Engineer: The target is a type 11 methyltransferase from Rhodobacterales: MSDPYFDKVYKARTDEETRDLYDAWAKTYDAAVEGEGYATPRRCAEALHAFMPDTTAPILDFGCGTGLSGLALRLAGFTTIDGVDLSPGMLERARERQTYRNLSRIGTDDPLPEGYAAIAAIGVIGAGAAPLNALERIFDALDAGAMCVFSFNDHTLEDPEFEALVDRRIADGSLTRLFQEHGPHLPGKDIGSTVYVVEKK
The starting antibody Fv is: VH: QVQLLESGAELARPGASVKLSCKASGYTLTSAWMQWVRQRPGQGLEWIGAILMNIGYTRYSQKFKGKATLTADTSSSTASMQLSSLASEDSAVYYCARTHGADHYWGQGTSVTVSS VL: DIQMTQSPSSLSASLGGKVTITCKANQDIRNFLAWYQHKPGKGPRLLIYYASNLQSGISSRFSGSGSGRDYSFSISNLEPEDAATYYCLQQFRFPLTFGGGTKLEIK
Where is the site?

Analyst: It spans helix residues such as Y22, E46 and H49, the loop from M52 to P58, and a patch around D143 and E199. Numbering is sequential along each chain. H: and L: mark the antibody's heavy and light chains, and target residues have no prefix. All structures, and all gains or losses in binding, are computed rather than measured.

Engineer: The first step pairs Y to F at position H:105, which grazes D15, with F to L at position L:94, which rests on P53. Is this variant expected to bind less well than the start?

Analyst: Yes, predicted binding is much weaker, with no reliable pose. Either the lost hydroxyl or the lost ring could be responsible.

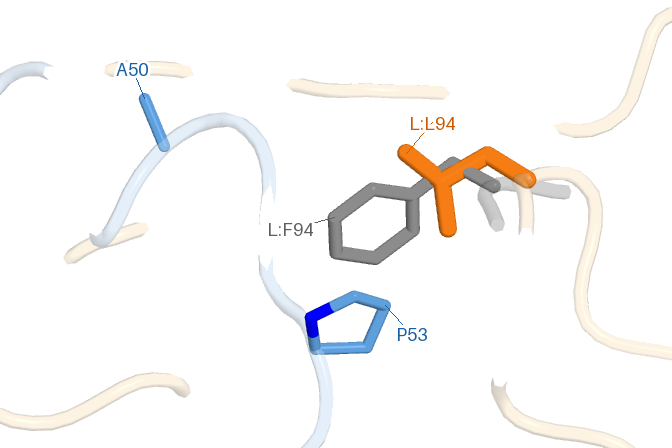
F to L at position L:94 is overlaid on the earlier pose near A50 and P53, with the old side chain gray, the new orange and the target blue. Dashes in these pictures mark polar contacts in a single prediction; some don't hold up in repeat predictions, and the text doesn't count them.

Engineer: Next come S to M at position H:31, which hydrogen-bonds to H49 and the A76 backbone, and Y to H at position H:57, which lies against A50. What happens to binding?

Analyst: It likely goes down. H:H57 still meets A50, while H:M31 touches E46, H49 and A76 without hydrogen bonding. Losing serine's bonds may be the cost, though neither mutation is isolated.

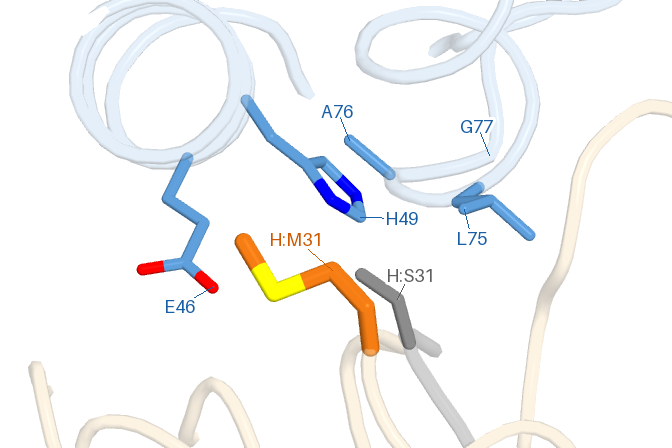
S to M at position H:31 is shown with E46, H49 and A76.

Engineer: L:R93 forms a salt bridge with E199, lies against M147 and hydrogen-bonds to the G145 backbone. Does R to Q at position L:93 improve recognition?

Analyst: No, predicted recognition worsens sharply, and no dependable pose emerges. Neutral glutamine cannot form the salt bridge, which probably matters.

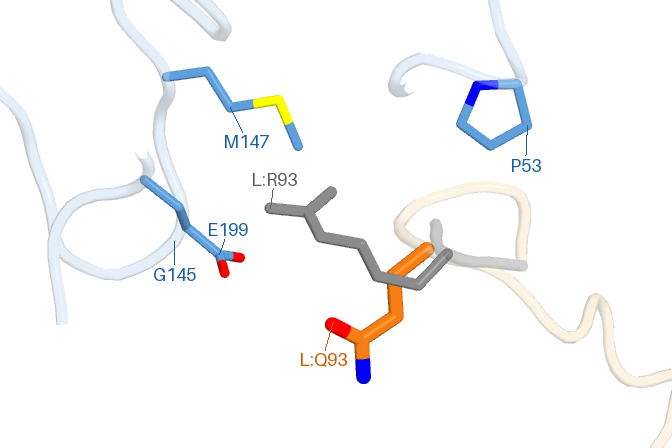
R to Q at position L:93 is shown with G145, M147 and E199.

Engineer: The backbone of H:G101 hydrogen-bonds to T55. Is G to D at position H:101 expected to weaken binding?

Analyst: Yes, binding is predicted to be far weaker, and the placement becomes uncertain. Aspartate may crowd the interface or disfavor a loop shape that glycine allows.

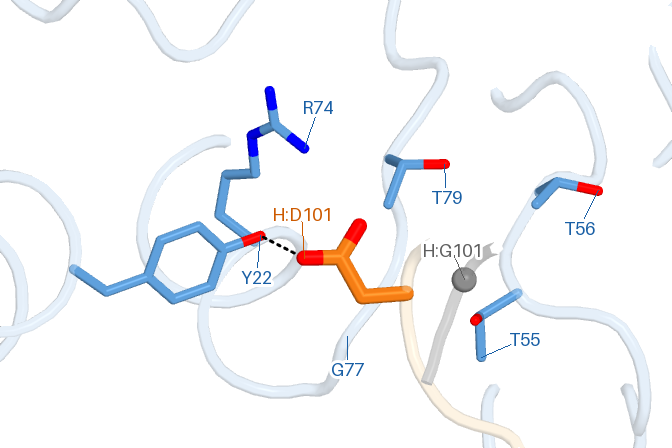
G to D at position H:101 is shown with T55, T56 and G77.

Engineer: L:L96 sits against P53. What happens with L to Q at position L:96?

Analyst: Binding likely stays put, so the mutation is not kept. Glutamine still meets P53, and L:Q91 gains contact with D54. This spot seems to tolerate a polar side chain of similar size.

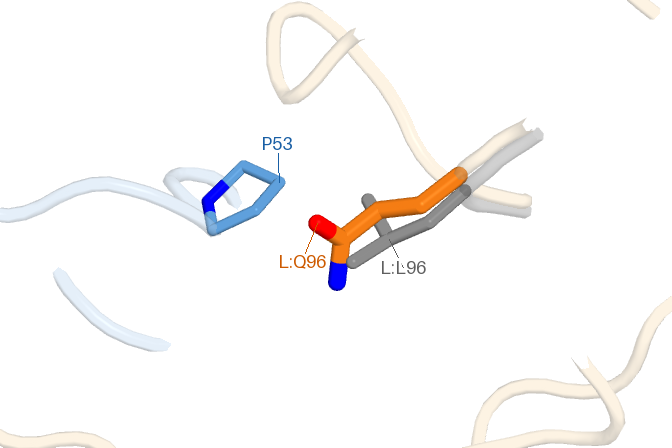
L to Q at position L:96 is shown with P53.

Engineer: Does G to Y at position H:101, the T55 contact, improve recognition?

Analyst: No, modelled recognition is far worse, with no convincing pose. A bulky ring fares as poorly as an acid, suggesting a problem beyond charge.

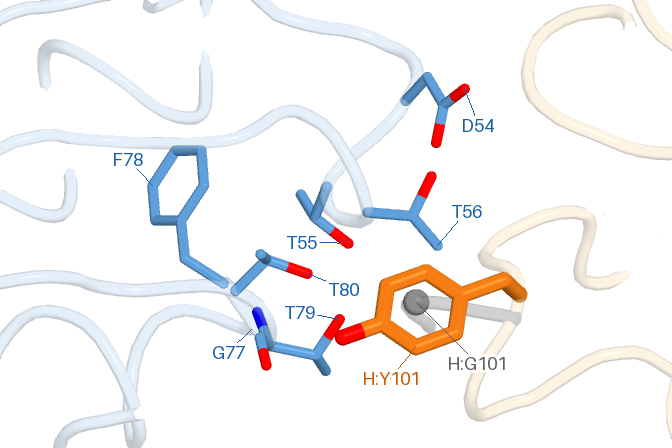
G to Y at position H:101 is overlaid on the earlier pose near T55, T56 and G77.

Engineer: Is R to N at position L:93, the partner of E199, M147 and G145, expected to weaken binding?

Analyst: Yes, computed binding is much weaker, with the pose unresolved. Like glutamine, asparagine lacks arginine's charge and reach, and both may count.

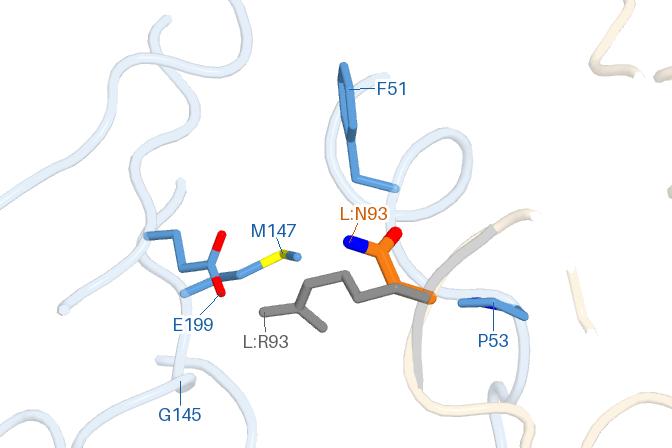
R to N at position L:93 is overlaid on the earlier pose near G145, M147 and E199.

Engineer: L:Q55 has no lasting contact with the target. What happens with Q to K at position L:55?

Analyst: Binding likely goes up, and this becomes the working design. Lysine makes no lasting contact either. L:Q91 picks up D54, but it did so earlier without benefit, so the contacts leave the gain unexplained.

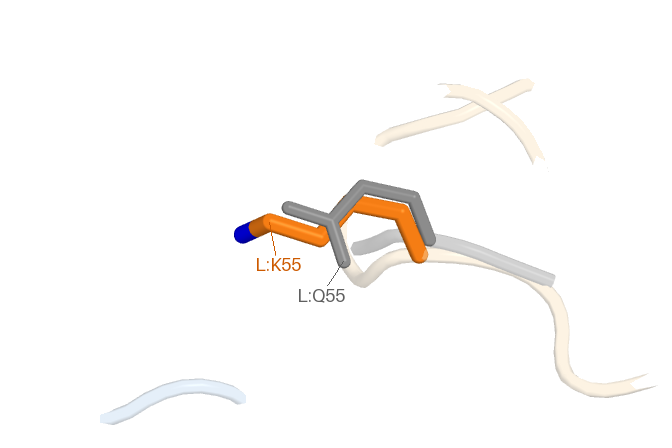
Q to K at position L:55 is shown with no target residue close enough to draw.

Engineer: With that lysine in place, does G to D at position H:101, beside T55, improve recognition?

Analyst: No, predicted recognition again falls steeply, without a trustworthy pose. The lysine apparently does nothing to accommodate aspartate here.

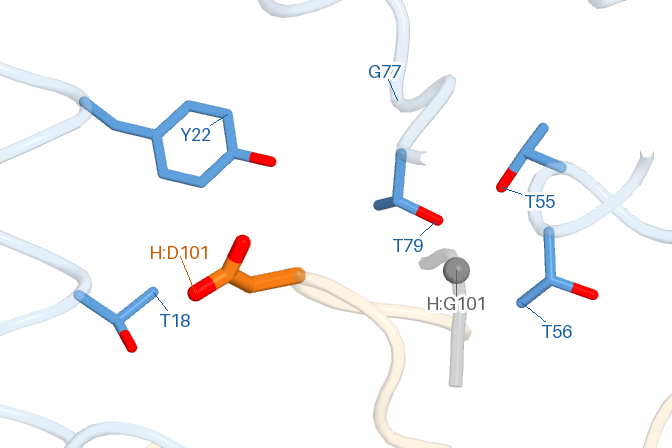
G to D at position H:101 is overlaid on the earlier pose near T55, T56 and G77.

Engineer: H:N54 hydrogen-bonds to E46. Is the variant with N to S at position H:54 expected to bind less well than the working design?

Analyst: No, it is predicted to bind better, and the serine is carried forward. It keeps the E46 bond, while H:S31 also bonds to E46 and H:Y57 reaches F179. The shorter side chain may let the heavy chain settle closer around the carboxylate.

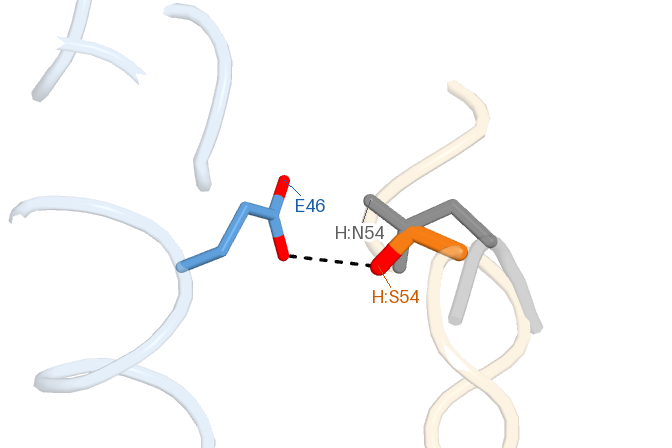
N to S at position H:54 is shown with E46.

Engineer: What happens with Y to R at position L:50, which covers A57 and P58, plus F to I at position L:94, on P53?

Analyst: Binding likely drops a long way. The antibody adopts a different pose, with L:R50 forming a salt bridge to E46 and L:I94 still on P53. Losing aromatic packing may unseat the original arrangement, but the two mutations cannot be separated.

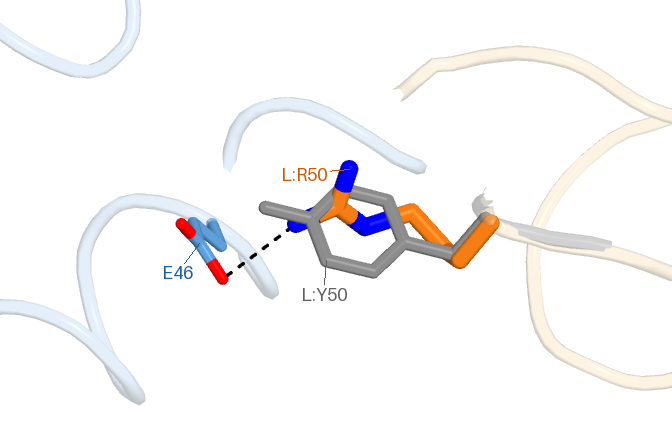
Y to R at position L:50 is shown with E46, the old binder overlaid on the new pose.

Engineer: L:R30 forms a salt bridge with D143 and hydrogen-bonds to the A144 backbone. Does R to T at position L:30 improve recognition?

Analyst: No, computed recognition worsens greatly. Threonine holds no stable contact, and although H:Y27 gains Y22, both H:S31 and H:S54 lose their bonds to E46. The arginine seems to help position the whole Fv.

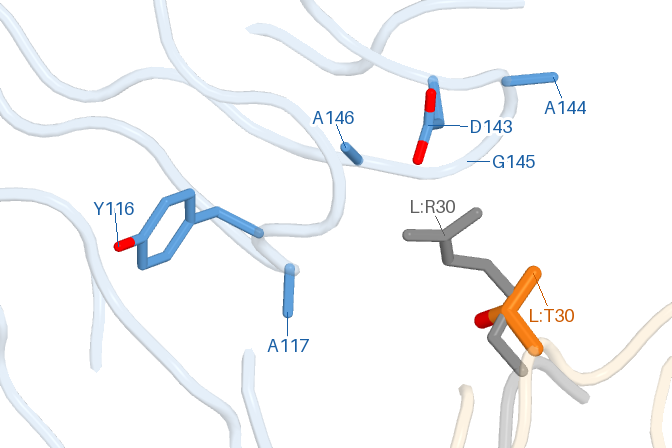
R to T at position L:30 is shown with D143, A144 and G145.

Engineer: H:L29 leans on Y22. Is L to D at position H:29 expected to weaken binding?

Analyst: No, comparable binding is predicted, and the working design stands. Aspartate gives up the Y22 contact, so that packing probably contributes little.

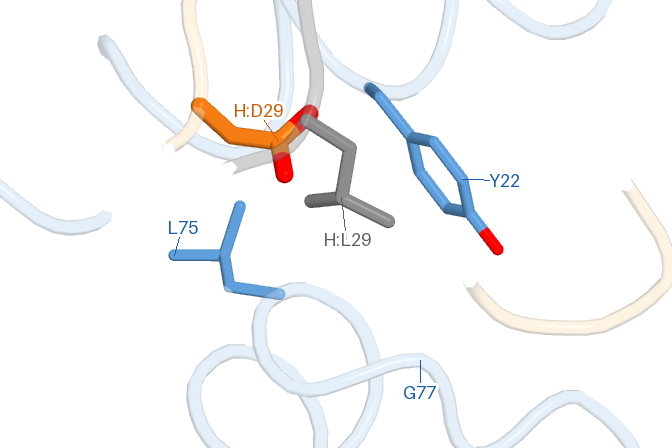
L to D at position H:29 is shown with Y22, L75 and G77.

Engineer: H:S31 now hydrogen-bonds to E46 and H49 and touches A76. What happens with S to H at position H:31?

Analyst: Binding likely falls sharply. Histidine meets L75 and A76 and keeps a backbone bond to H49, but neither it nor H:S54 bonds to E46. L:Y50 also loses A57, and new contacts with D15 and T18 do not compensate. The ring is probably too large, which fits the methionine result.

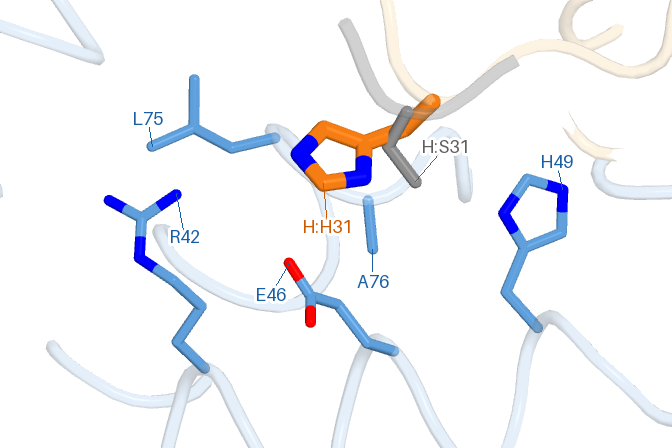
S to H at position H:31 is shown with E46, H49, L75 and A76.

Engineer: Does G to S at position H:101, whose backbone bonds to T55, improve recognition?

Analyst: No, predicted recognition is far poorer, with no settled pose. Since even serine is costly, the loop probably needs glycine's tiny size or backbone freedom.

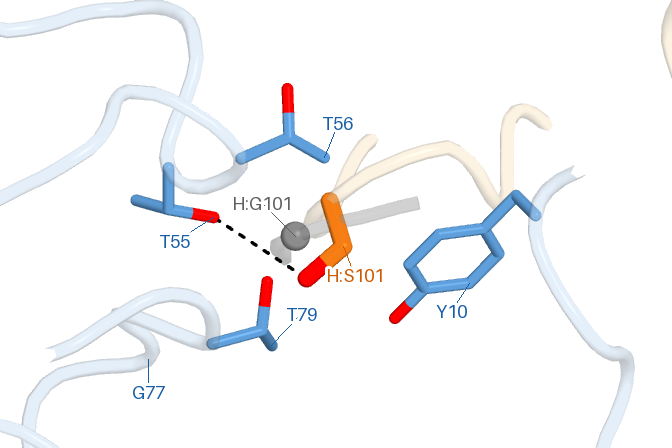
G to S at position H:101 is shown with T55, T56 and G77.

Engineer: Take Y to V at position H:57, which contacts A50 and F179, with Q to A at position L:91, which contacts D54. Is this variant expected to bind less well than the working design?

Analyst: No, it is predicted to bind better, and both mutations are kept. H:V57 retains only A50, L:A91 just brushes P53 and D54, and H:G101 loses its T55 bond, so that bond seems dispensable. Smaller side chains may ease the fit, but the contacts do not explain the gain, and neither mutation can be credited alone.

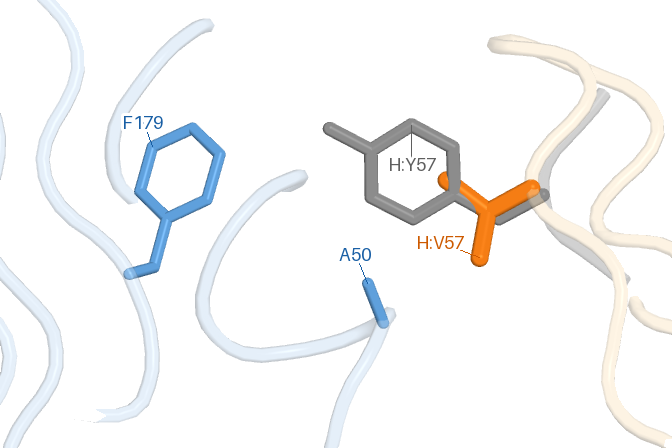
Y to V at position H:57 is shown with A50 and F179.

Engineer: Which design is best overall?

Analyst: That one, carrying L:K55, H:S54, H:V57 and L:A91. It is predicted to bind far better than the start, with a confidently modelled interface: VH: QVQLLESGAELARPGASVKLSCKASGYTLTSAWMQWVRQRPGQGLEWIGAILMSIGVTRYSQKFKGKATLTADTSSSTASMQLSSLASEDSAVYYCARTHGADHYWGQGTSVTVSS VL: DIQMTQSPSSLSASLGGKVTITCKANQDIRNFLAWYQHKPGKGPRLLIYYASNLKSGISSRFSGSGSGRDYSFSISNLEPEDAATYYCLQAFRFPLTFGGGTKLEIK

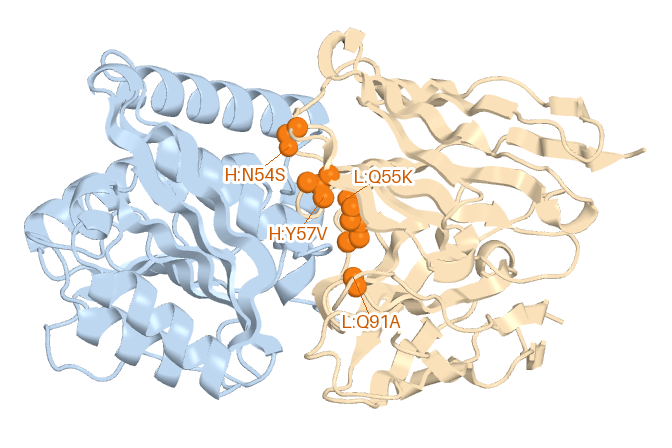
The final complex shows the target in pale blue, the binder in pale orange and the mutated side chains as orange spheres.

Engineer: What does this target want from a binder?

Analyst: The predictions favor long, positive side chains at L:30 and L:93, pairing with D143 and E199, and small hydroxyls at H:31 and H:54, bonding to E46. They favor glycine at H:101 and, taken together, compact residues at H:57 and L:91. Lysine at L:55 is predicted to help, for unclear reasons.

Aromatics at L:50 and L:94, against P58 and P53, look worth keeping, though the evidence comes from paired mutations. H:W33 on H49 and A50, H:H100 on Y22 and G77, and L:F32 on the M52 to A57 stretch also form the modelled interface but are untested. H:29 and L:96 appear forgiving. The predictions argue most against trading either arginine for a neutral residue, enlarging H:31, or adding a side chain at H:101.